Reading binder mutations against the UPF0122 protein OBO34_10945

Target sequence: MKLDEITQISLLHDFYGQLLTKRQQEVMELYHEENLSLSEIAQEFSISRQGVHDALKNAEKALLDYEQKLRLVEKFQKSRQAIHQIDGIIDEMVAESRDEQLTGRLRSIKTIIDELDQ

Starting binder sequence: SLSYEEQLERAKEIFREILEILGIEVSEENVEELGKKGVVIRKKMRERVRELISGLSKEERRTKRLRFKFKARAKFVKEVLKFKEKLDDDDDDD

In silico complex, binder last:
């Protein structure tokens, strides 16, 4: 994986966090969003520090397992990249054109493409 | 815009795809039930996205719409998993 691990986990949790158990969701939120230490989280739930570490590792594995099967994060990023490339090509064509009707139609194509994804 | 029937068929196709990926077999009646929930899920997500993108640039709105499209798929997965748990509980009662 070429992405920063923290950034990747954040996207995975954004998409799949609702599929985790309540305890896993709570531990992930405290650790990754609220920046509590393992010891602070352990105190919050009255469990060992190793228990928190295991809960985090299990939660992260579950998120990765969902992505391996469903690939929603990958599909989102590929779609975003493709639309970005299309935008760039259309912008270049608009910049080169003197035909206002053509430029208007090119802008309309970008809008239609956005609506087709929905 | 899409009719209810078109929305229902779209939601059912998404659920069939998820069910196939997860290796879960269900009846066509179950797919219909999930599809009806899917229509509601997609409607709620469209409404939420519409509120969140107010005032954003065109590029930001496009990215957020796309992001929520795939997040709605995760909600579909959640419904499938809830449904699977229900089927397993019924089988275990035998």
């Amino acid at each position: 994986m070429k992405l920063d691990e923290i950034t990747q986990i954040s996207l995975l949790h954004d998409f799949y966090g609702q599929l985790l158990t309540k305890r896993q969701q709570e531990v992930m939120e405290l650790y990754h969003e609220e920046n509590l230490s393992l010891s602070e989280i352990a105190q919050e739930f009255s469990i060992s520090r190793q228990g928190v570490h295991d809960a985090l590792k299990n939660a992260e594995k579950a998120l990765l397992d969902y992505e391996q099967k469903l690939r929603l994060v990958e599909k989102f990023q590929k779609s975003r990249q493709a639309i970005h490339q299309i935008d760039g090509i259309i912008d270049e064509m608009v910049a080169e054109s003197r035909d206002e009707q053509l430029t208007g139609r090119l802008r309309s194509i970008k809008t239609i493409i956005d609506e087709l994804d929905q | 815009s899409l009719s209810y029937e078109e929305q229902l068929e779209r939601a059912k196709e998404i659920f069939r795809e998820i069910l196939e990926i997860l290796g879960i077999e269900v009846s066509e009646e179950n797919v219909e039930e999930l599809g009806k929930k899917g229509v509601v899920i997609r409607k709620k997500m469209r409404e939420r996205v519409r509120e969140l993108i107010s005032g954003l640039s065109k590029e930001e709105r496009r990215t957020k719409r796309l992001r929520f499209k795939f997040k709605a798929r995760a909600k579909f997965v959640k419904e499938v998993l809830k449904f699977k748990e229900k089927l397993d509980d019924d089988d275990d009662d035998d």

Every structure and effect on binding described here is a computed prediction, not a measurement.

Does the binder's I21L variant show enhanced affinity over the starting design? Result: no, predicted affinity is comparable. In helix 1, Ile21 lies against the target's Lys69 and Leu70, while leucine keeps only Leu70. Either shape seems acceptable, and the starting design remains the running best.

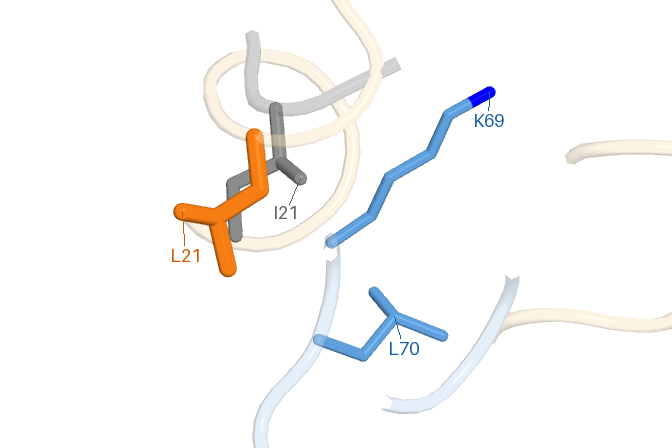
I21L beside the target's Lys69 and Leu70, with the old side chain gray, the new one orange and target residues blue. The close-ups each come from a single predicted structure, whose polar contacts are dashed; the description keeps to bonds found in a majority of the models.

Do K58R, F70Y and K75A together make the binder stick better? Result: yes, predicted binding improves. All lie in helix 3. Arg58 forms a salt bridge to the target's Asp114 that lysine lacked, despite the like charge of the target's Lys110 nearby. Tyr70 keeps phenylalanine's contacts with the target's Phe15, Lys75 and Phe76 and adds Leu72. Position 75 still only grazes the target's Gln18. Credit cannot be divided, and all three mutations enter the running best.

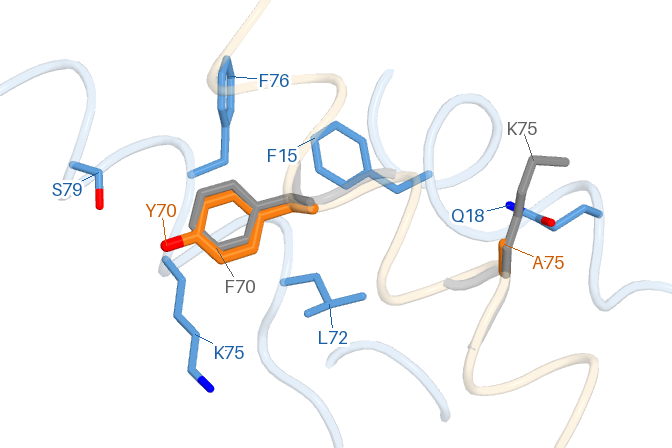
F70Y and K75A with the target's Phe15, Gln18, Leu72, Lys75 and Phe76.

How do R58G, R67K and A74M affect complex formation? Result: it is predicted to be disfavored. Gly58 loses the bridge to the target's Asp114, while Lys67 preserves arginine's contacts. Met74 presses against the target's Tyr16, Leu19 and Leu72, but the binder's Tyr70 loses Leu72. The missing bridge or crowding by methionine could be responsible.

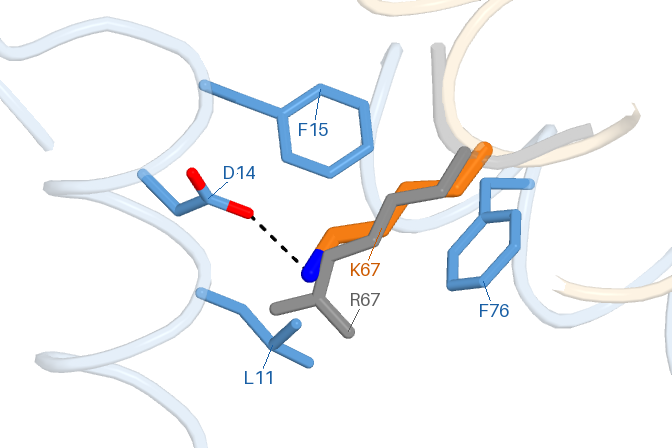
R67K near the target's Asp14, Phe15 and Phe76.

Is the R10Q, R65L, Y70M variant a tighter or a looser binder than the running best? Result: neither, in the prediction. The binder's Arg10 and Arg65 have only marginal contacts to lose. Met70 reaches the same target residues as tyrosine, suggesting that a flexible hydrophobic chain can stand in for the ring. The variant is not kept.

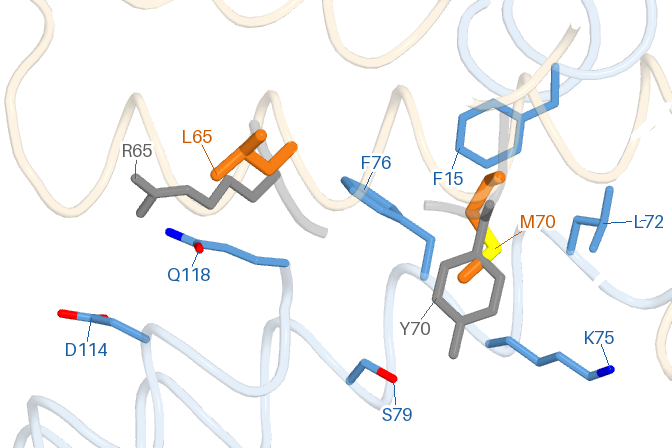
Y70M and R65L with the target's Phe15, Leu72, Lys75, Phe76 and Asp114.

Is V77I predicted to improve on the running best? Result: no, it is a step backward. Both side chains sit in helix 3 against the target's Leu19 and Leu70, so the contacts do not explain the loss. There may be too little room for an extra carbon.

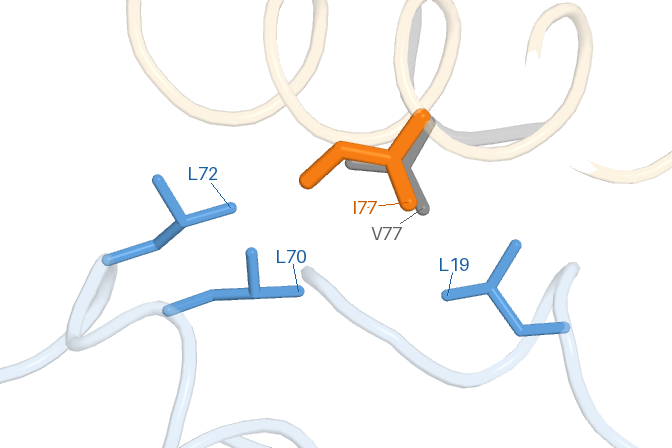
V77I beside the target's Leu19, Leu70 and Leu72.

Does the R42K, E59Q, K69H variant show enhanced affinity? Result: no, predicted affinity is comparable. Lys42, in helix 2, loses a faint contact with the target's Asp117, and His69 only brushes that residue, where lysine rested against it. Gln59 also stays marginal. These contacts appear to matter little here, and the running best stands.

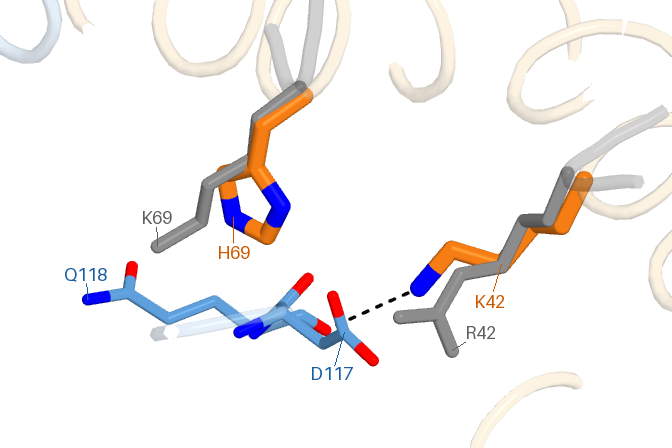
K69H and R42K near the target's Asp117 and Gln118.

Does R61K make the binder stick better? Result: no, predicted binding stays roughly where it was. Although position 61 is in helix 3, neither side chain holds a target contact, and the positive charge is conserved. Arg61 stays.

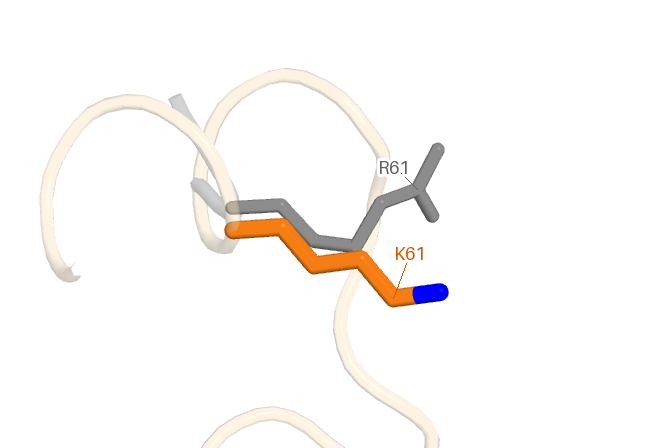
R61K, with no target residue close enough to draw.

What does R65F do to complex formation? Result: it is predicted to be favored. Arg65 only skims the target's Asp114, whereas phenylalanine lies against Asp117 and Gln118 at the target's C-terminus. The binder's Arg62 also gains contact with the target's Ile113, and its Lys71 a backbone hydrogen bond with the target's Gln18. Since leucine made no steady contact here, the broad ring probably matters more than hydrophobicity alone. Phe65 joins the running best.

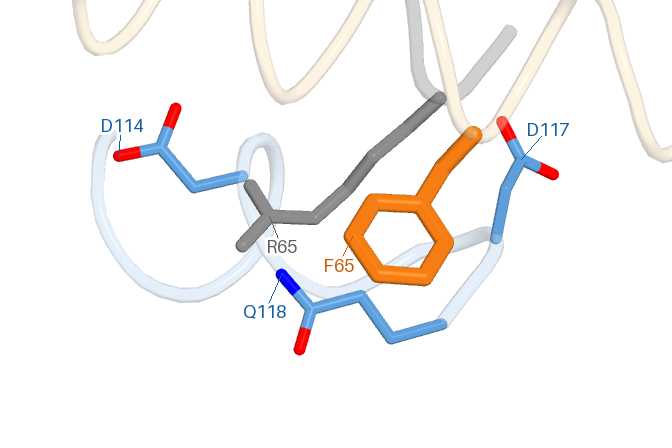
R65F beside the target's Asp114, Asp117 and Gln118.

Is the E25P, L56M, R67K variant tighter or looser? Result: neither, as modelled. The binder's loop positions 25 and 56 make no steady target contact. Lys67 retains the salt bridge to the target's Asp14 and the contacts with Phe15 and Phe76, so R67K is unlikely to explain the earlier loss alongside R58G and A74M. Nothing is carried forward.

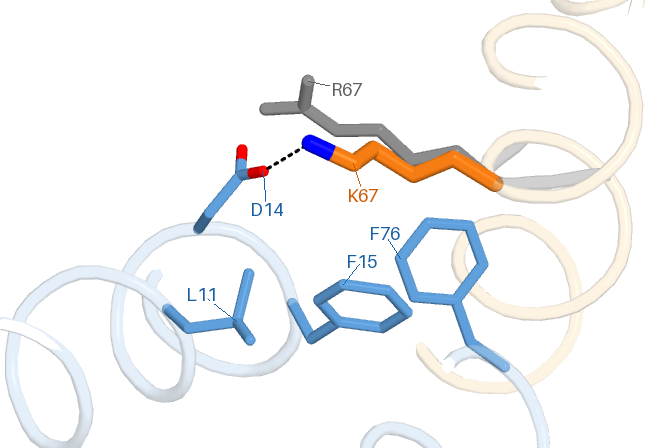
R67K with the target's Leu11, Asp14, Phe15 and Phe76.

Is the R58D, T63L, R67V variant predicted to be an improvement? Result: no, a step backward. Asp58 gives up salt bridges to the target's Asp87 and Asp114, putting negative charge near an acidic patch. Val67 still meets the target's Phe15 and Phe76 but cannot pair with Asp14. Leu63 keeps threonine's partners, so lost charge pairing is the likelier cause.

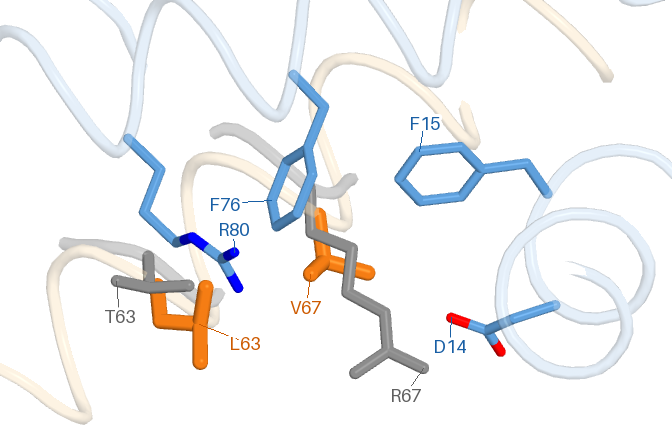
R67V and T63L with the target's Asp14, Phe15, Phe76 and Arg80.

Does the I21L, A74S, A75G variant show enhanced affinity? Result: no, predicted affinity is greatly diminished. Ser74 gains hydrogen bonds to the target's Gln18 and the backbone of Phe15, yet the binder contacts that arrived with Phe65 are partly lost. I21L was neutral earlier, which points toward the other mutations. A hydroxyl may be costly among the target's hydrophobic residues, and glycine may loosen helix 3.

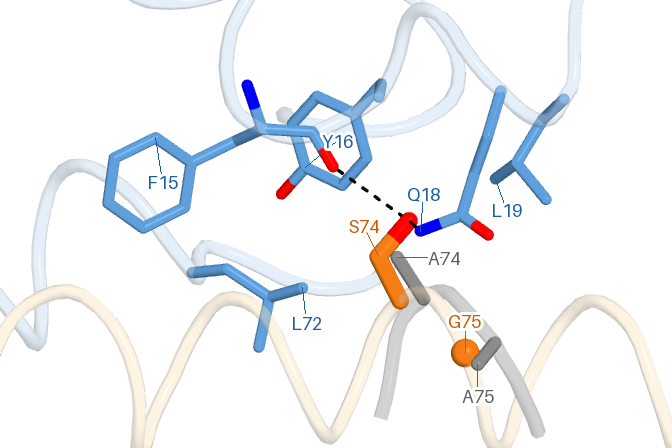
A74S and A75G near the target's Phe15, Tyr16, Gln18, Leu19 and Leu72.

Do F65N, R67L and L81M make the binder stick better? Result: no, they make predicted binding much worse. Asn65 only grazes the target's Asp117, giving up the ring's coverage, and Leu67 loses the bridge to the target's Asp14. Met81, like leucine, is marginal at the target's Tyr66. The first two changes plausibly weaken separate parts of the interface.

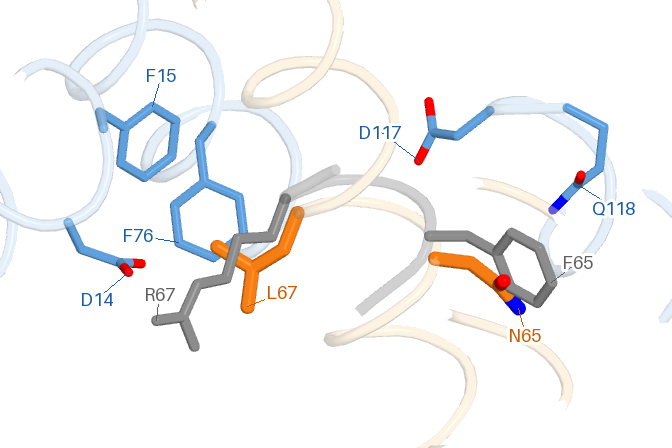
R67L and F65N with the target's Asp14, Phe15, Phe76, Asp117 and Gln118.

How does L22F affect complex formation? Result: it is predicted to be essentially unaffected. From helix 1, phenylalanine reaches the target's Tyr66 and Lys69, where leucine had no steady contact. However, the binder's Ile21 loses its contact with that lysine, perhaps cancelling the gain. Leu22 stays.

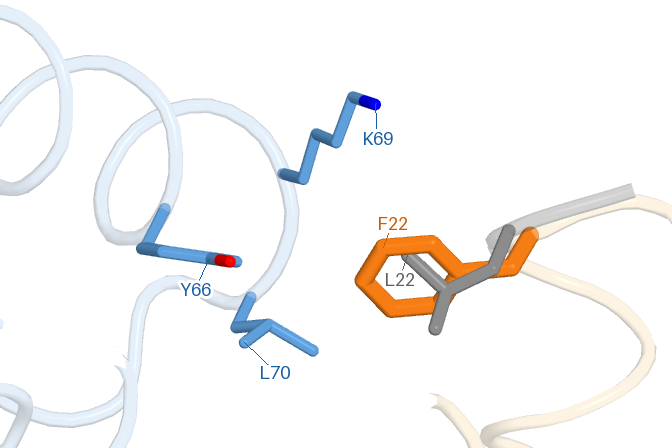
L22F beside the target's Tyr66, Lys69 and Leu70.

Is the R62A, F65L, K71Q variant tighter or looser? Result: looser, by prediction. Ala62 loses the bridges to the target's Asp87 and Asp114 and scarcely reaches Ile83. Leu65 again finds no steady partner. Gln71 keeps the target's Phe15 but trades a salt bridge with Asp14 for a hydrogen bond. Any of these could contribute.

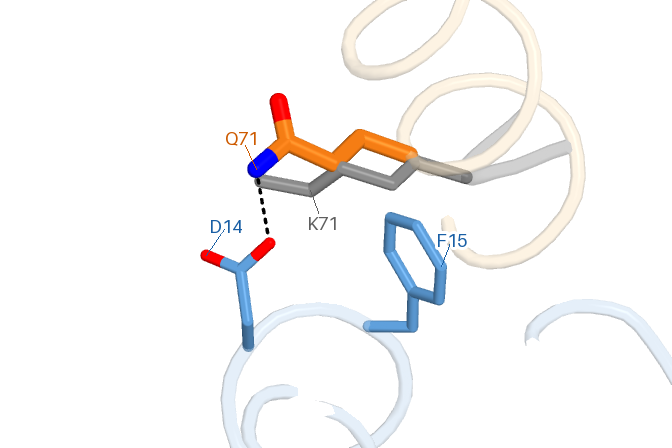
K71Q beside the target's Asp14 and Phe15.

Is D91A predicted to improve on the running best? Result: no, they are roughly equal. Position 91, in the binder's acidic C-terminal stretch, has no steady target contact with either side chain. Asp91 is retained.

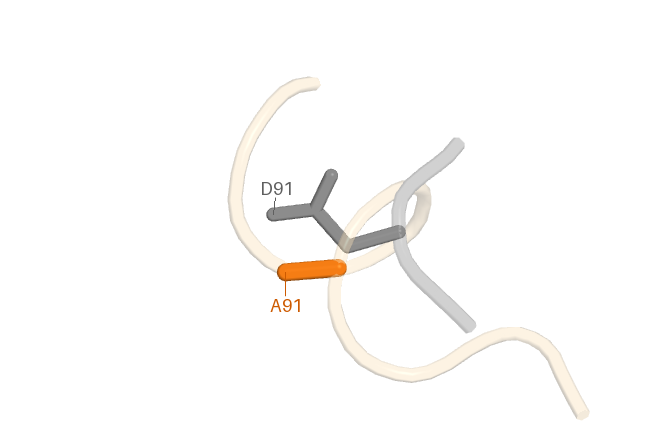
D91A, with no target residue near enough to draw.

Does the E59D, Y70F, L81V variant show enhanced affinity? Result: no, predicted affinity is sharply diminished. The shorter Asp59 loses glutamate's hydrogen bond to the target's His84 and sits near the like-charged Asp87. Phe70 loses the target's Leu72, while Val81 remains marginal. The binder's Arg62, Thr63 and Phe65 also shed contacts, suggesting that helix 3 sits less well, though no single cause is isolated.

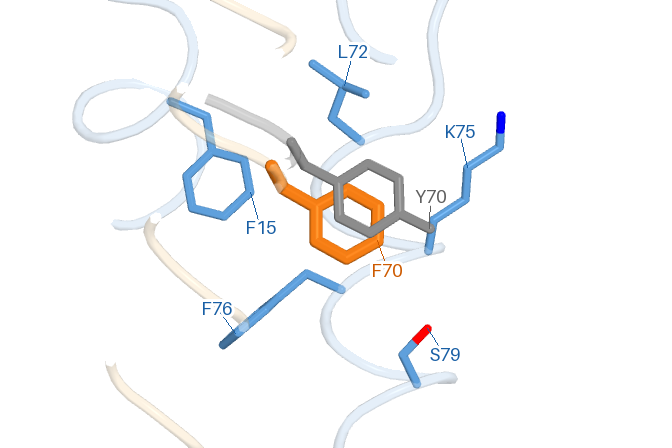
Y70F with the target's Phe15, Leu72, Lys75, Phe76 and Ser79.

Do I21G, R62L and K78I make the binder stick better? Result: no, predicted binding is much worse. Gly21 lets go of the target's Leu70, as does the binder's Val77. Leu62 still touches the target's Asp114 but loses the salt bridges and the contacts with Ile83 and Ile113. Ile78 adds contact with the target's Gln18, apparently too little to compensate.

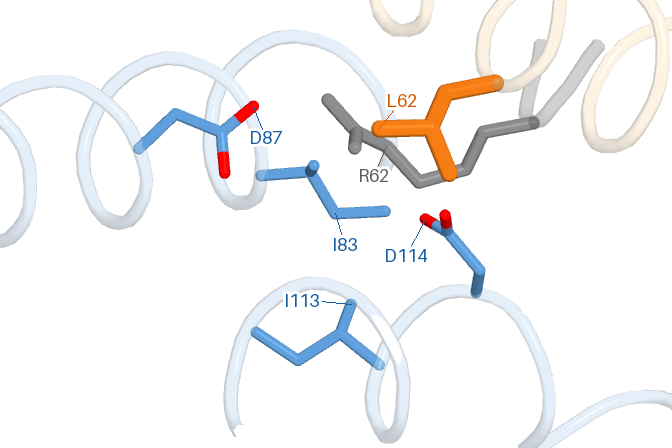
R62L near the target's Ile83, Asp87, Ile113 and Asp114.

What do R46K, L66A and R67F do to complex formation? Result: it is predicted to be strongly disfavored. Lys46, in helix 2, settles against the target's Gln118. Ala66 keeps the target's Phe76 but no longer reaches Ser79 or Arg80, probably leaving a gap. Phe67 touches the target's Asp14 without offering it a countercharge.

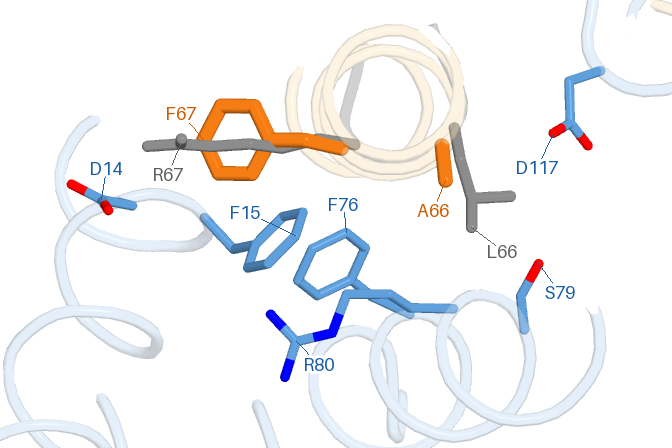
R67F and L66A with the target's Asp14, Phe15, Phe76, Ser79 and Arg80.

The overall best carries K58R, F70Y, K75A and R65F. It is predicted to bind far better than the starting design, with a confidently modelled interface.

Final binder sequence: SLSYEEQLERAKEIFREILEILGIEVSEENVEELGKKGVVIRKKMRERVRELISGLSREERRTKFLRFKYKARAAFVKEVLKFKEKLDDDDDDD

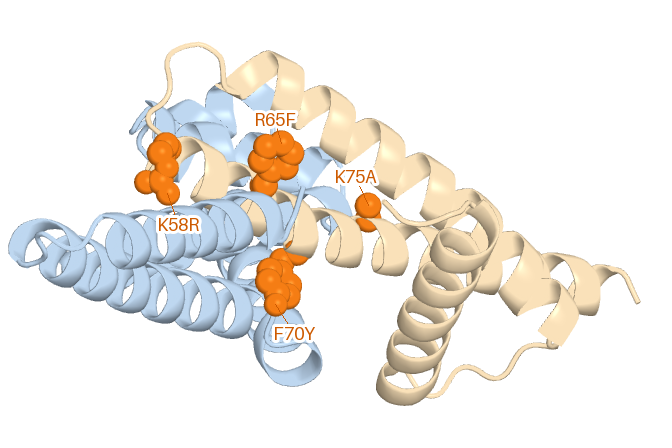
The final complex, with the target pale blue, the binder pale orange and side chains that differ from the start as orange spheres.

The predictions favor a binder whose helix 3 combines a hydrophobic middle with positive charges facing the target's aspartates. Binder Arg58 and Arg62 pair with the target's Asp87 and Asp114, while Lys71 and either arginine or lysine at 67 pair with its Asp14. Binder Leu66 and Tyr70 cover the surface around the target's Phe76, with methionine apparently tolerated at 70, and Glu59 reaches the target's His84. Isoleucine or leucine at binder position 21 and valine at 77 suit the target's Leu70.

The clearest single lessons are the predicted gain from phenylalanine at binder position 65, against the target's C-terminus, and the predicted loss from enlarging Val77. Evidence from combined mutations is less certain, but it argues against removing those positive charges, shortening Glu59 or Leu66, replacing Ala74 with methionine or serine, or putting glycine into the contacting helices.